Researcher: The target is an ester cyclase from Paenibacillus: MSTTRQQQVEAAVKWIEEAWKAGTLSQTGQAFIGQLEEAFTDRQYEVDDVMVQGEKVIARVVITGKHTGIFAGIPATGKTVRITQFHEFTVNDGRIVHRFGWYDTGTMLPQLQTGA

The starting nanobody, numbered sequentially along its chain, is: EVQLVESGGGVVQPGRSLRLSCAASGFNIDINYMHWVRQAPGKGLEWIGNIAVDGDTDYNPSLKSLVTISRDDSTNTLYLQMNSLRAEDTAIYYCARATLHVNSSGDSYRKPYSWGKGTLVTVSS

Co-folded model of the target and the binder:
């Protein structure tokens, strides 16, 4: 028997899975930086933490991929990088009524820059 | 601070039953996939089974008839019931919190992420 917290988590995880299948999880909101699916191959994802407070669900998603195209002006390096996203869902009655997403380009971009 | 503490291990005679506990803190087990894994002396890790968020369990086919995973959400505790213990069940038993992992081929699985220190079970006559 599923609790409210379990239903909220299931809704969030299902949304992430559907966004991944649709290719929208790997899209950035900043077109000038580039899109992950165009610049990275062998992409995988993990939902590695989920937190629930009241009607809010926070999910941490880590995407890994091999850098094979131009991203943020950086030509392909062949490196595998980790890209963190956070998603904040508001879930009422098992339904997502709001969502905000955030990409961590601040920790990802240095992984592409090897000056040594 | 995520912590997982296994307990309930010890020396037990063949044919007996034993229940192991895993006390979790820093996260809620009722919204996470949880695993039991063991490592016999000189061997690699062997997956025992898991329990999903909704309470569904899945087991290593070679152990399925001998083990049961359960949890108590109110005490945030995971359990492993082992029956008809054999000498080959001597091992360190670990519980683990899992992530959802989806590989590049689209296959999904629940990858162990955070681990306890383990509890030793010795089956000896």

Modeller: All structures and binding changes here are computed predictions rather than laboratory measurements.

Researcher: The first candidate is His101Phe, in the binder's CDR3. The histidine hydrogen-bonds to target Gln44 and Glu46 and rests against both. How does it fare?

Modeller: It ranks worse, so the starting design remains the parent, our best so far. The prediction cannot place the variant reliably. Phenylalanine lacks histidine's hydrogen-bonding nitrogens, which probably suit these polar neighbours.

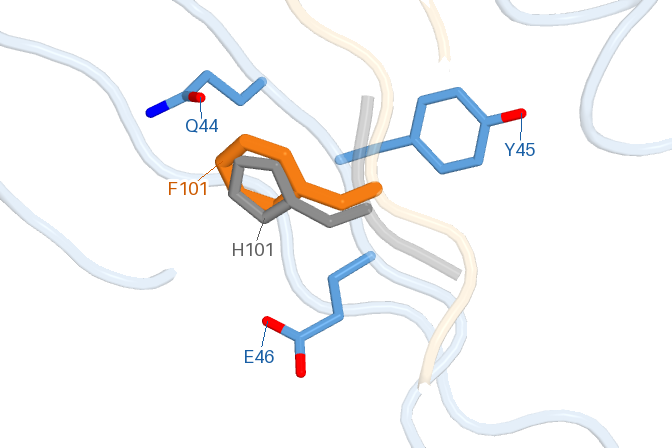
His101Phe beside target Gln44, Tyr45 and Glu46, with the old side chain gray, the new one orange and target residues blue. Only one of the repeated predictions is pictured each time, with dashes for its possible hydrogen bonds; the description keeps to bonds found in a majority of the models.

Researcher: What about Asn28Gln in CDR1, where the asparagine lies against target Arg5?

Modeller: It ranks about level with the parent, which stays. The longer amide forms a hydrogen bond to Arg5, but that apparently adds little.

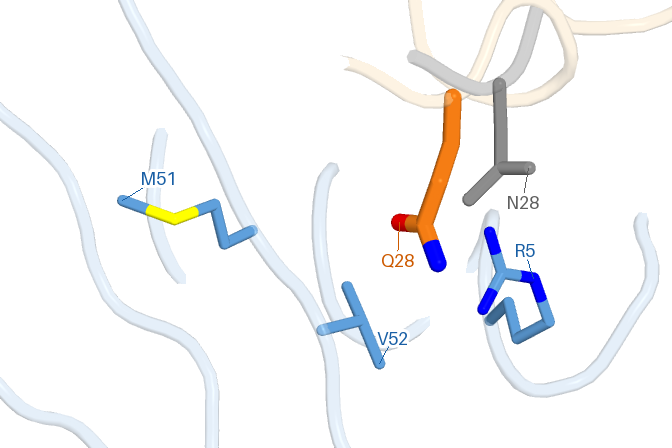
Asn28Gln near target Arg5, Met51 and Val52.

Researcher: Tyr113 in CDR3 only grazes target Asp48. What does Tyr113Thr do?

Modeller: It comes out far ahead in the prediction and becomes the parent. Thr113 itself just brushes target Glu46. However, binder Thr99 now contacts and hydrogen-bonds to Glu46, and binder Arg97 bonds to the backbone of Asp48. Binder His101 and Ser104 lose contact with target Gln44 and Asp42, respectively. Removing the bulky ring may let CDR3 settle better against the target strand.

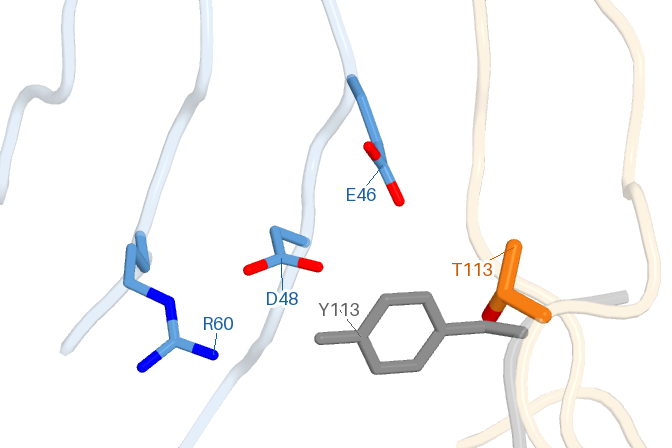
Tyr113Thr with target Glu46, Asp48 and Arg60.

Researcher: Next are Arg97His and Leu100Trp together. The arginine has that backbone bond and a salt bridge to target Asp49, while the leucine lies against target Val47, their backbones hydrogen-bonded.

Modeller: The pair ranks far worse, with no dependable binding arrangement. Histidine may be too short to replace arginine, or tryptophan too large beside the paired backbones. Their effects cannot be separated.

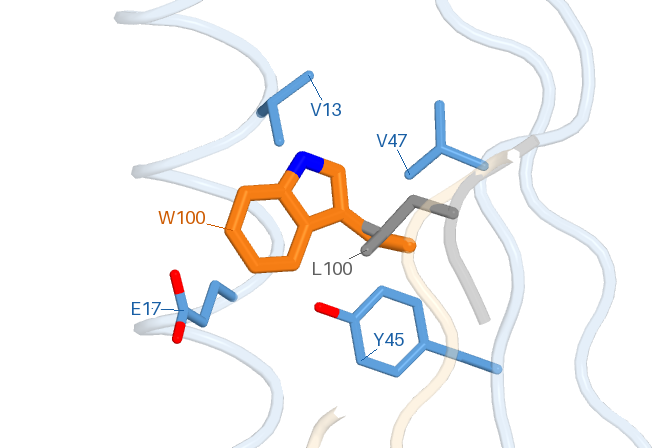
Leu100Trp among target Val13, Glu17, Tyr45 and Val47.

Researcher: And Val53Ile with Val102Leu? In CDR2, Val53 touches target Gln6 and bonds to it through the backbone. In CDR3, Val102 sits against target Tyr45, pairing backbone to backbone.

Modeller: This candidate ranks better, and both mutations carry forward. Those contacts persist, and Leu102 also reaches target Trp20. Binder Leu100 gains contact with target Glu17, and binder Ser104 bonds to the backbone of target Arg43. Against that, binder Arg97 loses its salt bridge, and binder Asp54 nears the like-charged target Glu10. Leucine's extra hydrophobic contact plausibly helps, though neither mutation is tested alone.

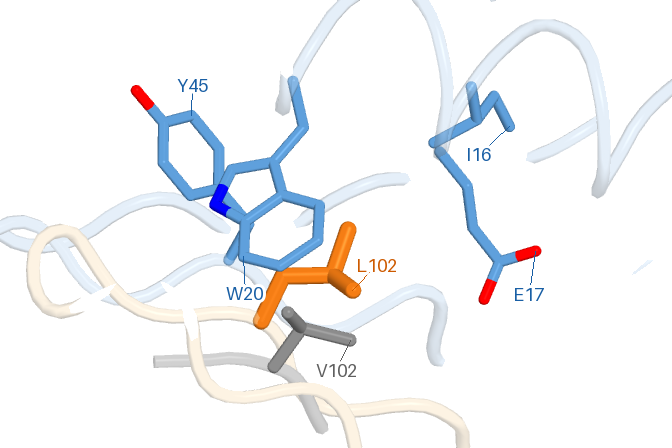
Val102Leu with target Ile16, Glu17, Trp20 and Tyr45.

Researcher: How about Ile53Leu, Arg97Gly and Asn103Phe? Ile53 contacts target Gln6, Arg97 bonds to the backbone of target Asp48, and Asn103 makes a backbone hydrogen bond to target Trp20.

Modeller: They come out far behind in the prediction, and the binder's placement is uncertain. Glycine could loosen the base of CDR3, or either new hydrophobic side chain could fit poorly.

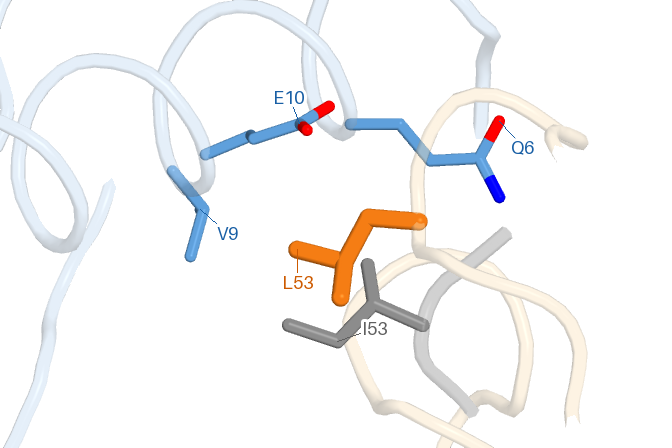
Ile53Leu beside target Gln6, Val9 and Glu10.

Researcher: Take His101Thr, Asn103Ile and Ser104Asp. In the parent, these residues meet target Glu46, Trp20 and Arg43, respectively.

Modeller: Together they rank far worse. Asp104 gains a salt bridge to Arg43 and contacts with target Asp42, while Ile103 keeps its backbone bond and touches target Gln44. But Thr101 only skims the strand, and binder Ser108 leaves Trp20. Those losses may outweigh the gains, without implicating any single mutation.

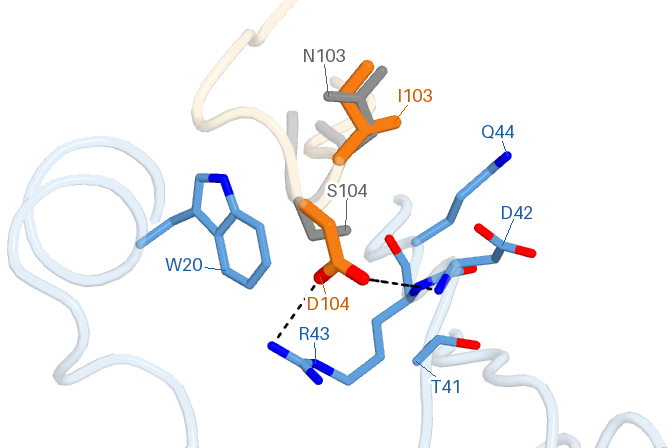
Ser104Asp and Asn103Ile with target Trp20, Asp42, Arg43 and Gln44.

Researcher: What happens with His101Arg, Leu102Phe and Asn103Ser? The histidine rests on target Glu46, the leucine on target Trp20 and Tyr45, and the asparagine bonds to Trp20.

Modeller: The candidate falls far behind in the prediction. Arg101 now pairs with the backbone of target Val47 and Ser103 with that of Tyr45, roles that binder residues 100 and 102 hold in the parent. Phe102 lies along target residues 44 to 46, without the Trp20 contact. The loop seems to slip by one residue into a poorer alignment.

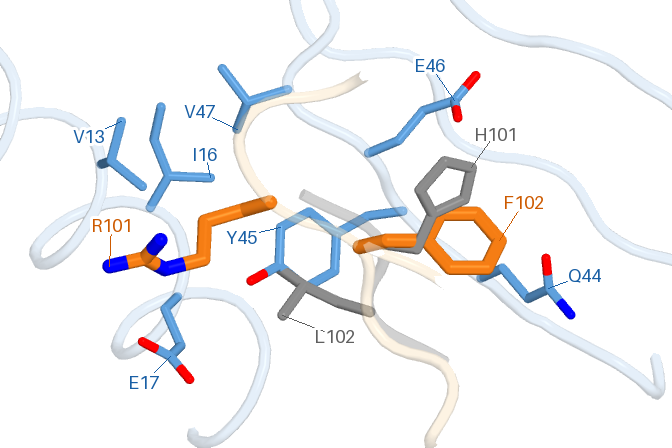
Leu102Phe and His101Arg with target Val13, Gln44, Tyr45, Glu46 and Val47.

Researcher: In CDR1, Ile31 nestles against Arg5, Gln6 and Val9 on the target helix. How does Ile31Trp rank?

Modeller: Far worse than the parent. Tryptophan keeps Arg5 but otherwise contacts target Met51 and Val52. Target Gln6 also loses a backbone bond from binder Asp30 and packing from binder Ile53. The large ring probably cannot fit where isoleucine does.

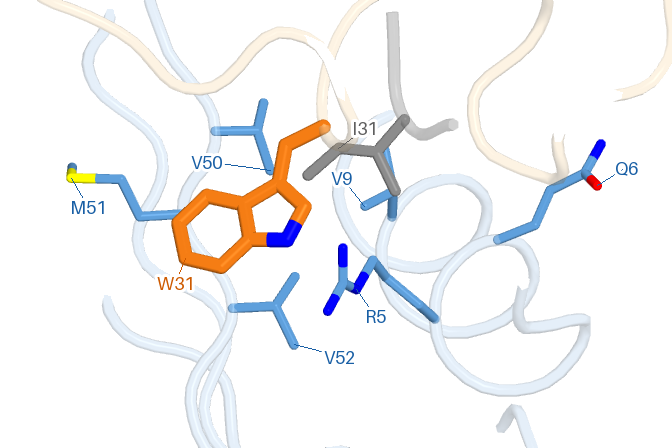
Ile31Trp with target Arg5, Gln6, Val9, Met51 and Val52.

Researcher: What about Asn103Phe alone, at the residue whose backbone bonds to target Trp20?

Modeller: It ranks far worse and yields no trustworthy complex. This mutation is therefore damaging without its earlier partners. A backbone bond alone does not explain that, but the loop may lack room for an aromatic ring.

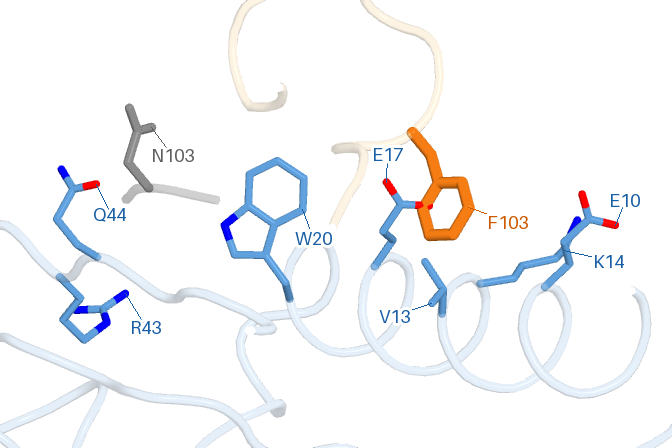
Asn103Phe laid onto the parent's pose, near target Glu17, Trp20, Arg43 and Gln44.

Researcher: Now consider Asn28Arg, Arg97Trp and Ser108Phe. Asn28 grazes target Arg5, and Arg97 bonds to the backbone of target Asp48. Ser108, in CDR3, hydrogen-bonds to target Glu17 and leans on target Trp20.

Modeller: This set comes out far behind, with no reliable predicted placement. Both aromatic replacements put bulk where polar side chains make hydrogen bonds, a possible cause, although the blame cannot be divided.

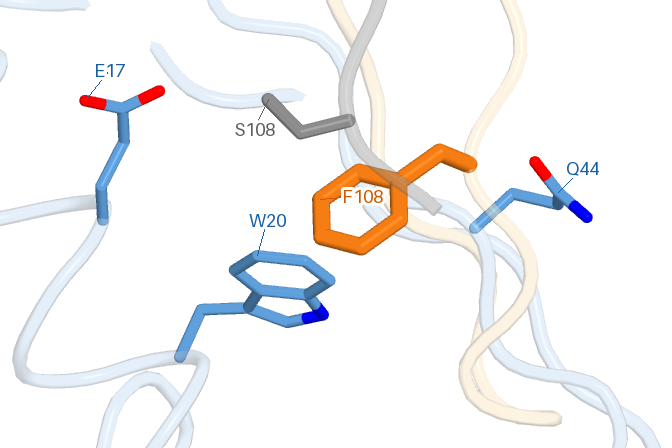
Ser108Phe laid onto the parent's pose, with target Glu17, Trp20 and Gln44.

Researcher: And Asp107Ala? That CDR3 aspartate makes only glancing contact with target Trp20.

Modeller: The ranking is essentially unchanged, and the parent stays. Alanine brushes Trp20 just as lightly, suggesting that the charge here contributes little.

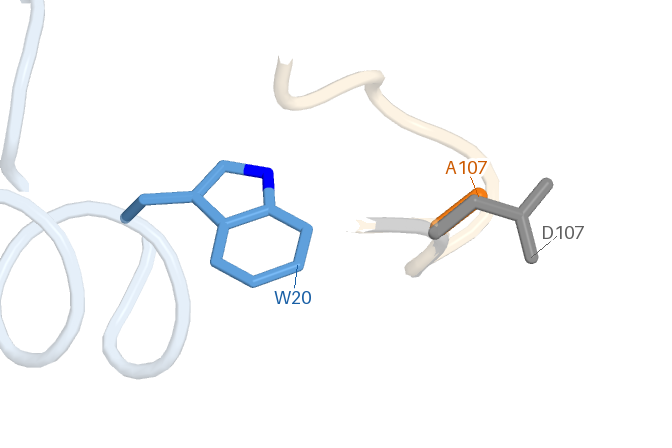
Asp107Ala beside target Trp20.

Researcher: What of Thr99Ile with Ser108Asp? The threonine bonds to target Glu46 and touches target Asp48, while the serine meets target Glu17 and Trp20.

Modeller: They rank far worse, leaving the binding geometry unresolved. Isoleucine removes a hydroxyl between two acids, and aspartate brings negative charge toward Glu17. Either could be costly.

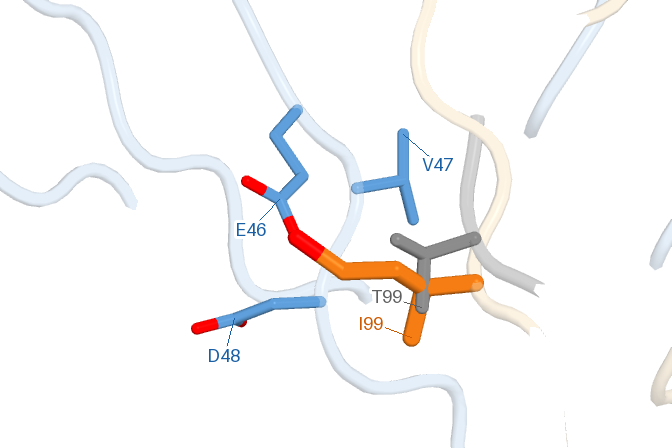
Thr99Ile with target Glu46, Val47 and Asp48.

Researcher: Binder Ser104 rests on target Arg43, bonding to its backbone through both hydroxyl and main chain. What does Ser104Tyr give?

Modeller: It comes out behind in the prediction. Tyrosine keeps the main-chain bond but lies against target Asp42, and binder Arg97 regains its salt bridge to target Asp49. Losing the short side chain's hydrogen bond probably matters more.

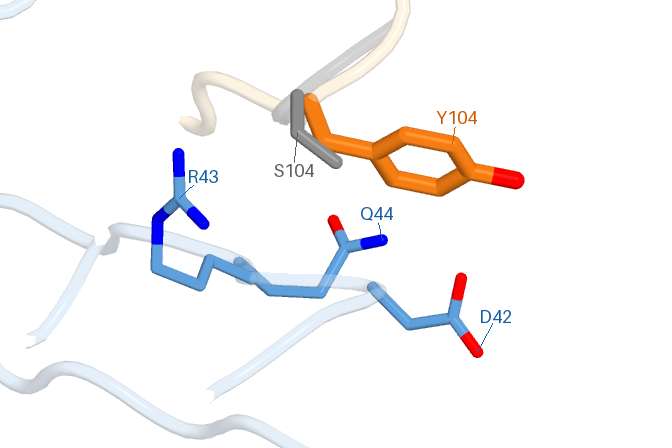
Ser104Tyr near target Asp42, Arg43 and Gln44.

Researcher: How do Ile53Val, Thr99Lys and Ser104Asp fare? Ile53 contacts target Gln6, Thr99 target Glu46 and Asp48, and Ser104 target Arg43.

Modeller: They rank better and define the new parent. Lys99 still touches both acids, forming a salt bridge to Asp48 and a bond to its backbone. Asp104 preserves serine's contacts and adds a salt bridge to Arg43. Val53 keeps Gln6 and also touches target Glu10. Binder His101 trades packing on Glu46 for a bond to target Gln44, and binder Arg97 loses its bond to Asp48. Matching charges is the likely benefit, but no mutation is isolated, and Ser104Asp also appears in a far worse candidate.

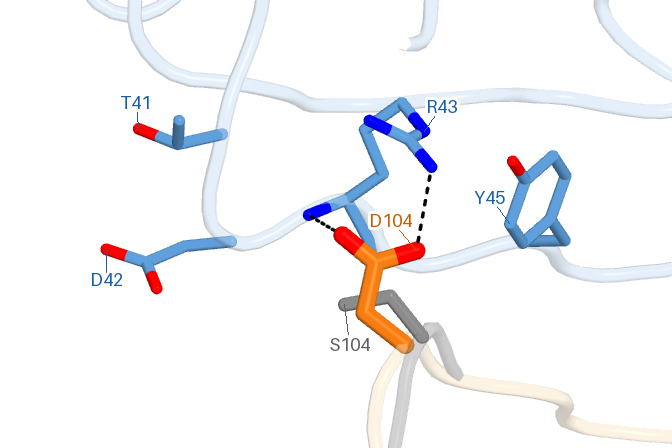
Ser104Asp with target Thr41, Asp42, Arg43 and Tyr45.

Researcher: Next is Asn28Tyr with Asn103Ser. The first asparagine skims target Arg5, and the second has its backbone bond to target Trp20.

Modeller: It roughly ties with the parent and is not carried forward. Both contacts persist. Binder Asp104 gains a hydrogen bond to target Tyr45, while binder Ser108 loses one to target Glu17. A small polar residue seems acceptable at 103.

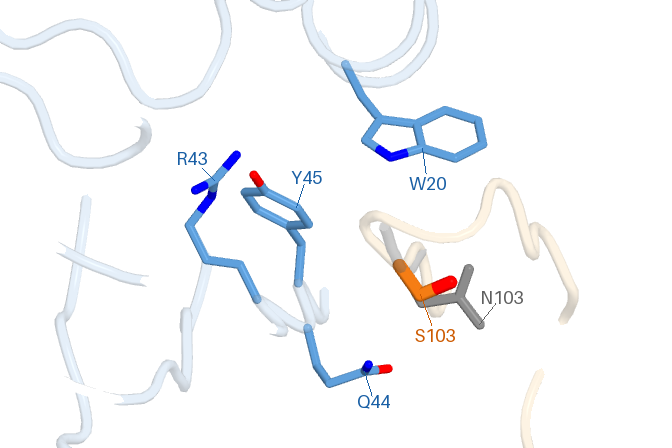
Asn103Ser among target Trp20, Arg43, Gln44 and Tyr45.

Researcher: What about Asn103Gly with Asp107Pro? Both sit by target Trp20, the asparagine bonded to it and the aspartate hardly in contact.

Modeller: The prediction puts them far behind and finds no convincing complex. Glycine frees the backbone while proline restricts it, so either might disturb the shape of CDR3.

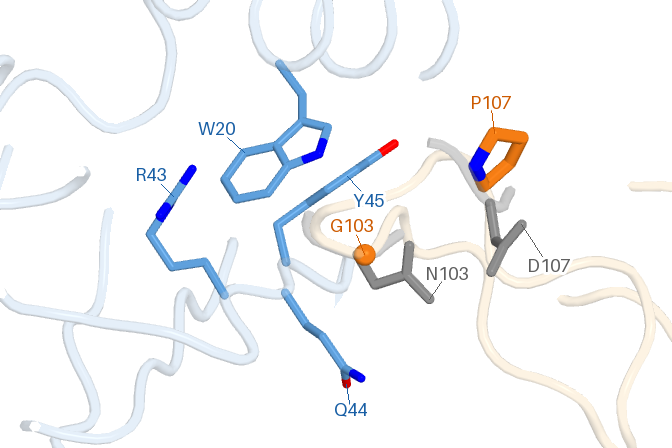
Asn103Gly and Asp107Pro with target Trp20, Arg43, Gln44 and Tyr45.

Researcher: And Ile31Gln, at the isoleucine lying against target Arg5, Gln6 and Val9?

Modeller: It ranks far worse. Glutamine retains Arg5 and Val9 but not Gln6. Binder Asp30 and Val53 both lose their backbone bonds to Gln6, although Asp30 makes new contacts there and Val53 reaches Val9. A compact hydrophobic side chain probably seats these loops better on the helix.

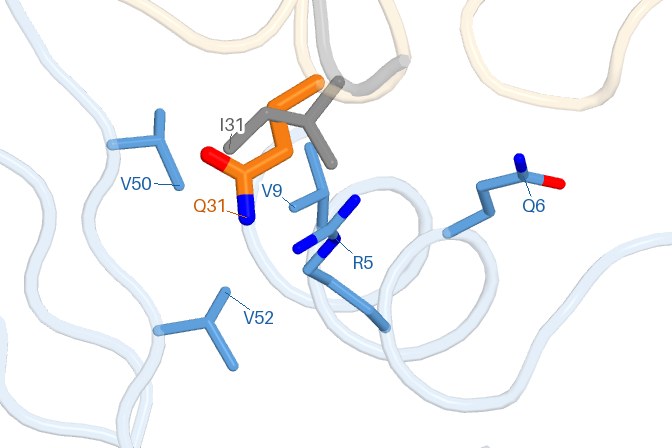
Ile31Gln beside target Arg5, Gln6 and Val9.

Researcher: Which design is best overall?

Modeller: The parent carrying Thr99Lys, Val102Leu, Ser104Asp and Tyr113Thr, with position 53 back at valine. It ranks far better than the start and has a confidently predicted interface: EVQLVESGGGVVQPGRSLRLSCAASGFNIDINYMHWVRQAPGKGLEWIGNIAVDGDTDYNPSLKSLVTISRDDSTNTLYLQMNSLRAEDTAIYYCARAKLHLNDSGDSYRKPTSWGKGTLVTVSS

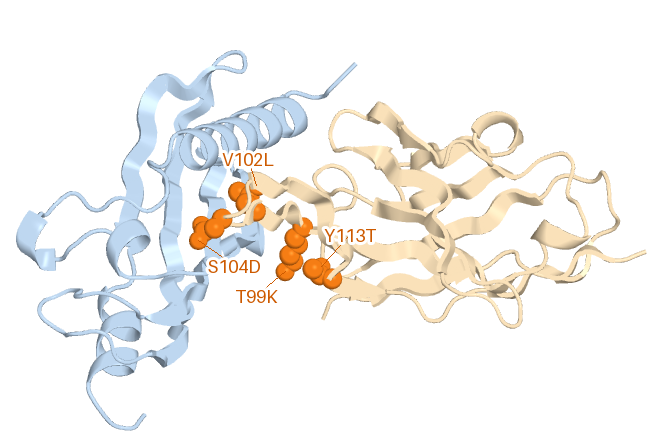
The whole final complex, with the target pale blue, the binder pale orange and side chains that differ from the start as orange spheres.

Researcher: What does this target want from a binder?

Modeller: The predictions favor a CDR3 whose backbone at 100, 102 and 104 pairs with target Val47, Tyr45 and Arg43. Along it, they favor leucine at 102 reaching target Trp20, histidine at 101, and complementary charges at either end: lysine at 99 for target Asp48 and aspartate at 104 for Arg43. The support for 99, 102 and aspartate at 104 comes from combined mutations. Small polar residues suit binder positions 103, 108 and 113.

Against the target helix, they favor binder Ile31, flanked by Asp30 pairing with target Arg5 and Val53 on target Gln6. Binder positions 28 and 107 tolerate some changes without gain. The predictions disfavor aromatic replacements at 31, 101, 103 and 104, glutamine at 31, and combinations that put glycine or proline into CDR3 or shift its alignment along the strand.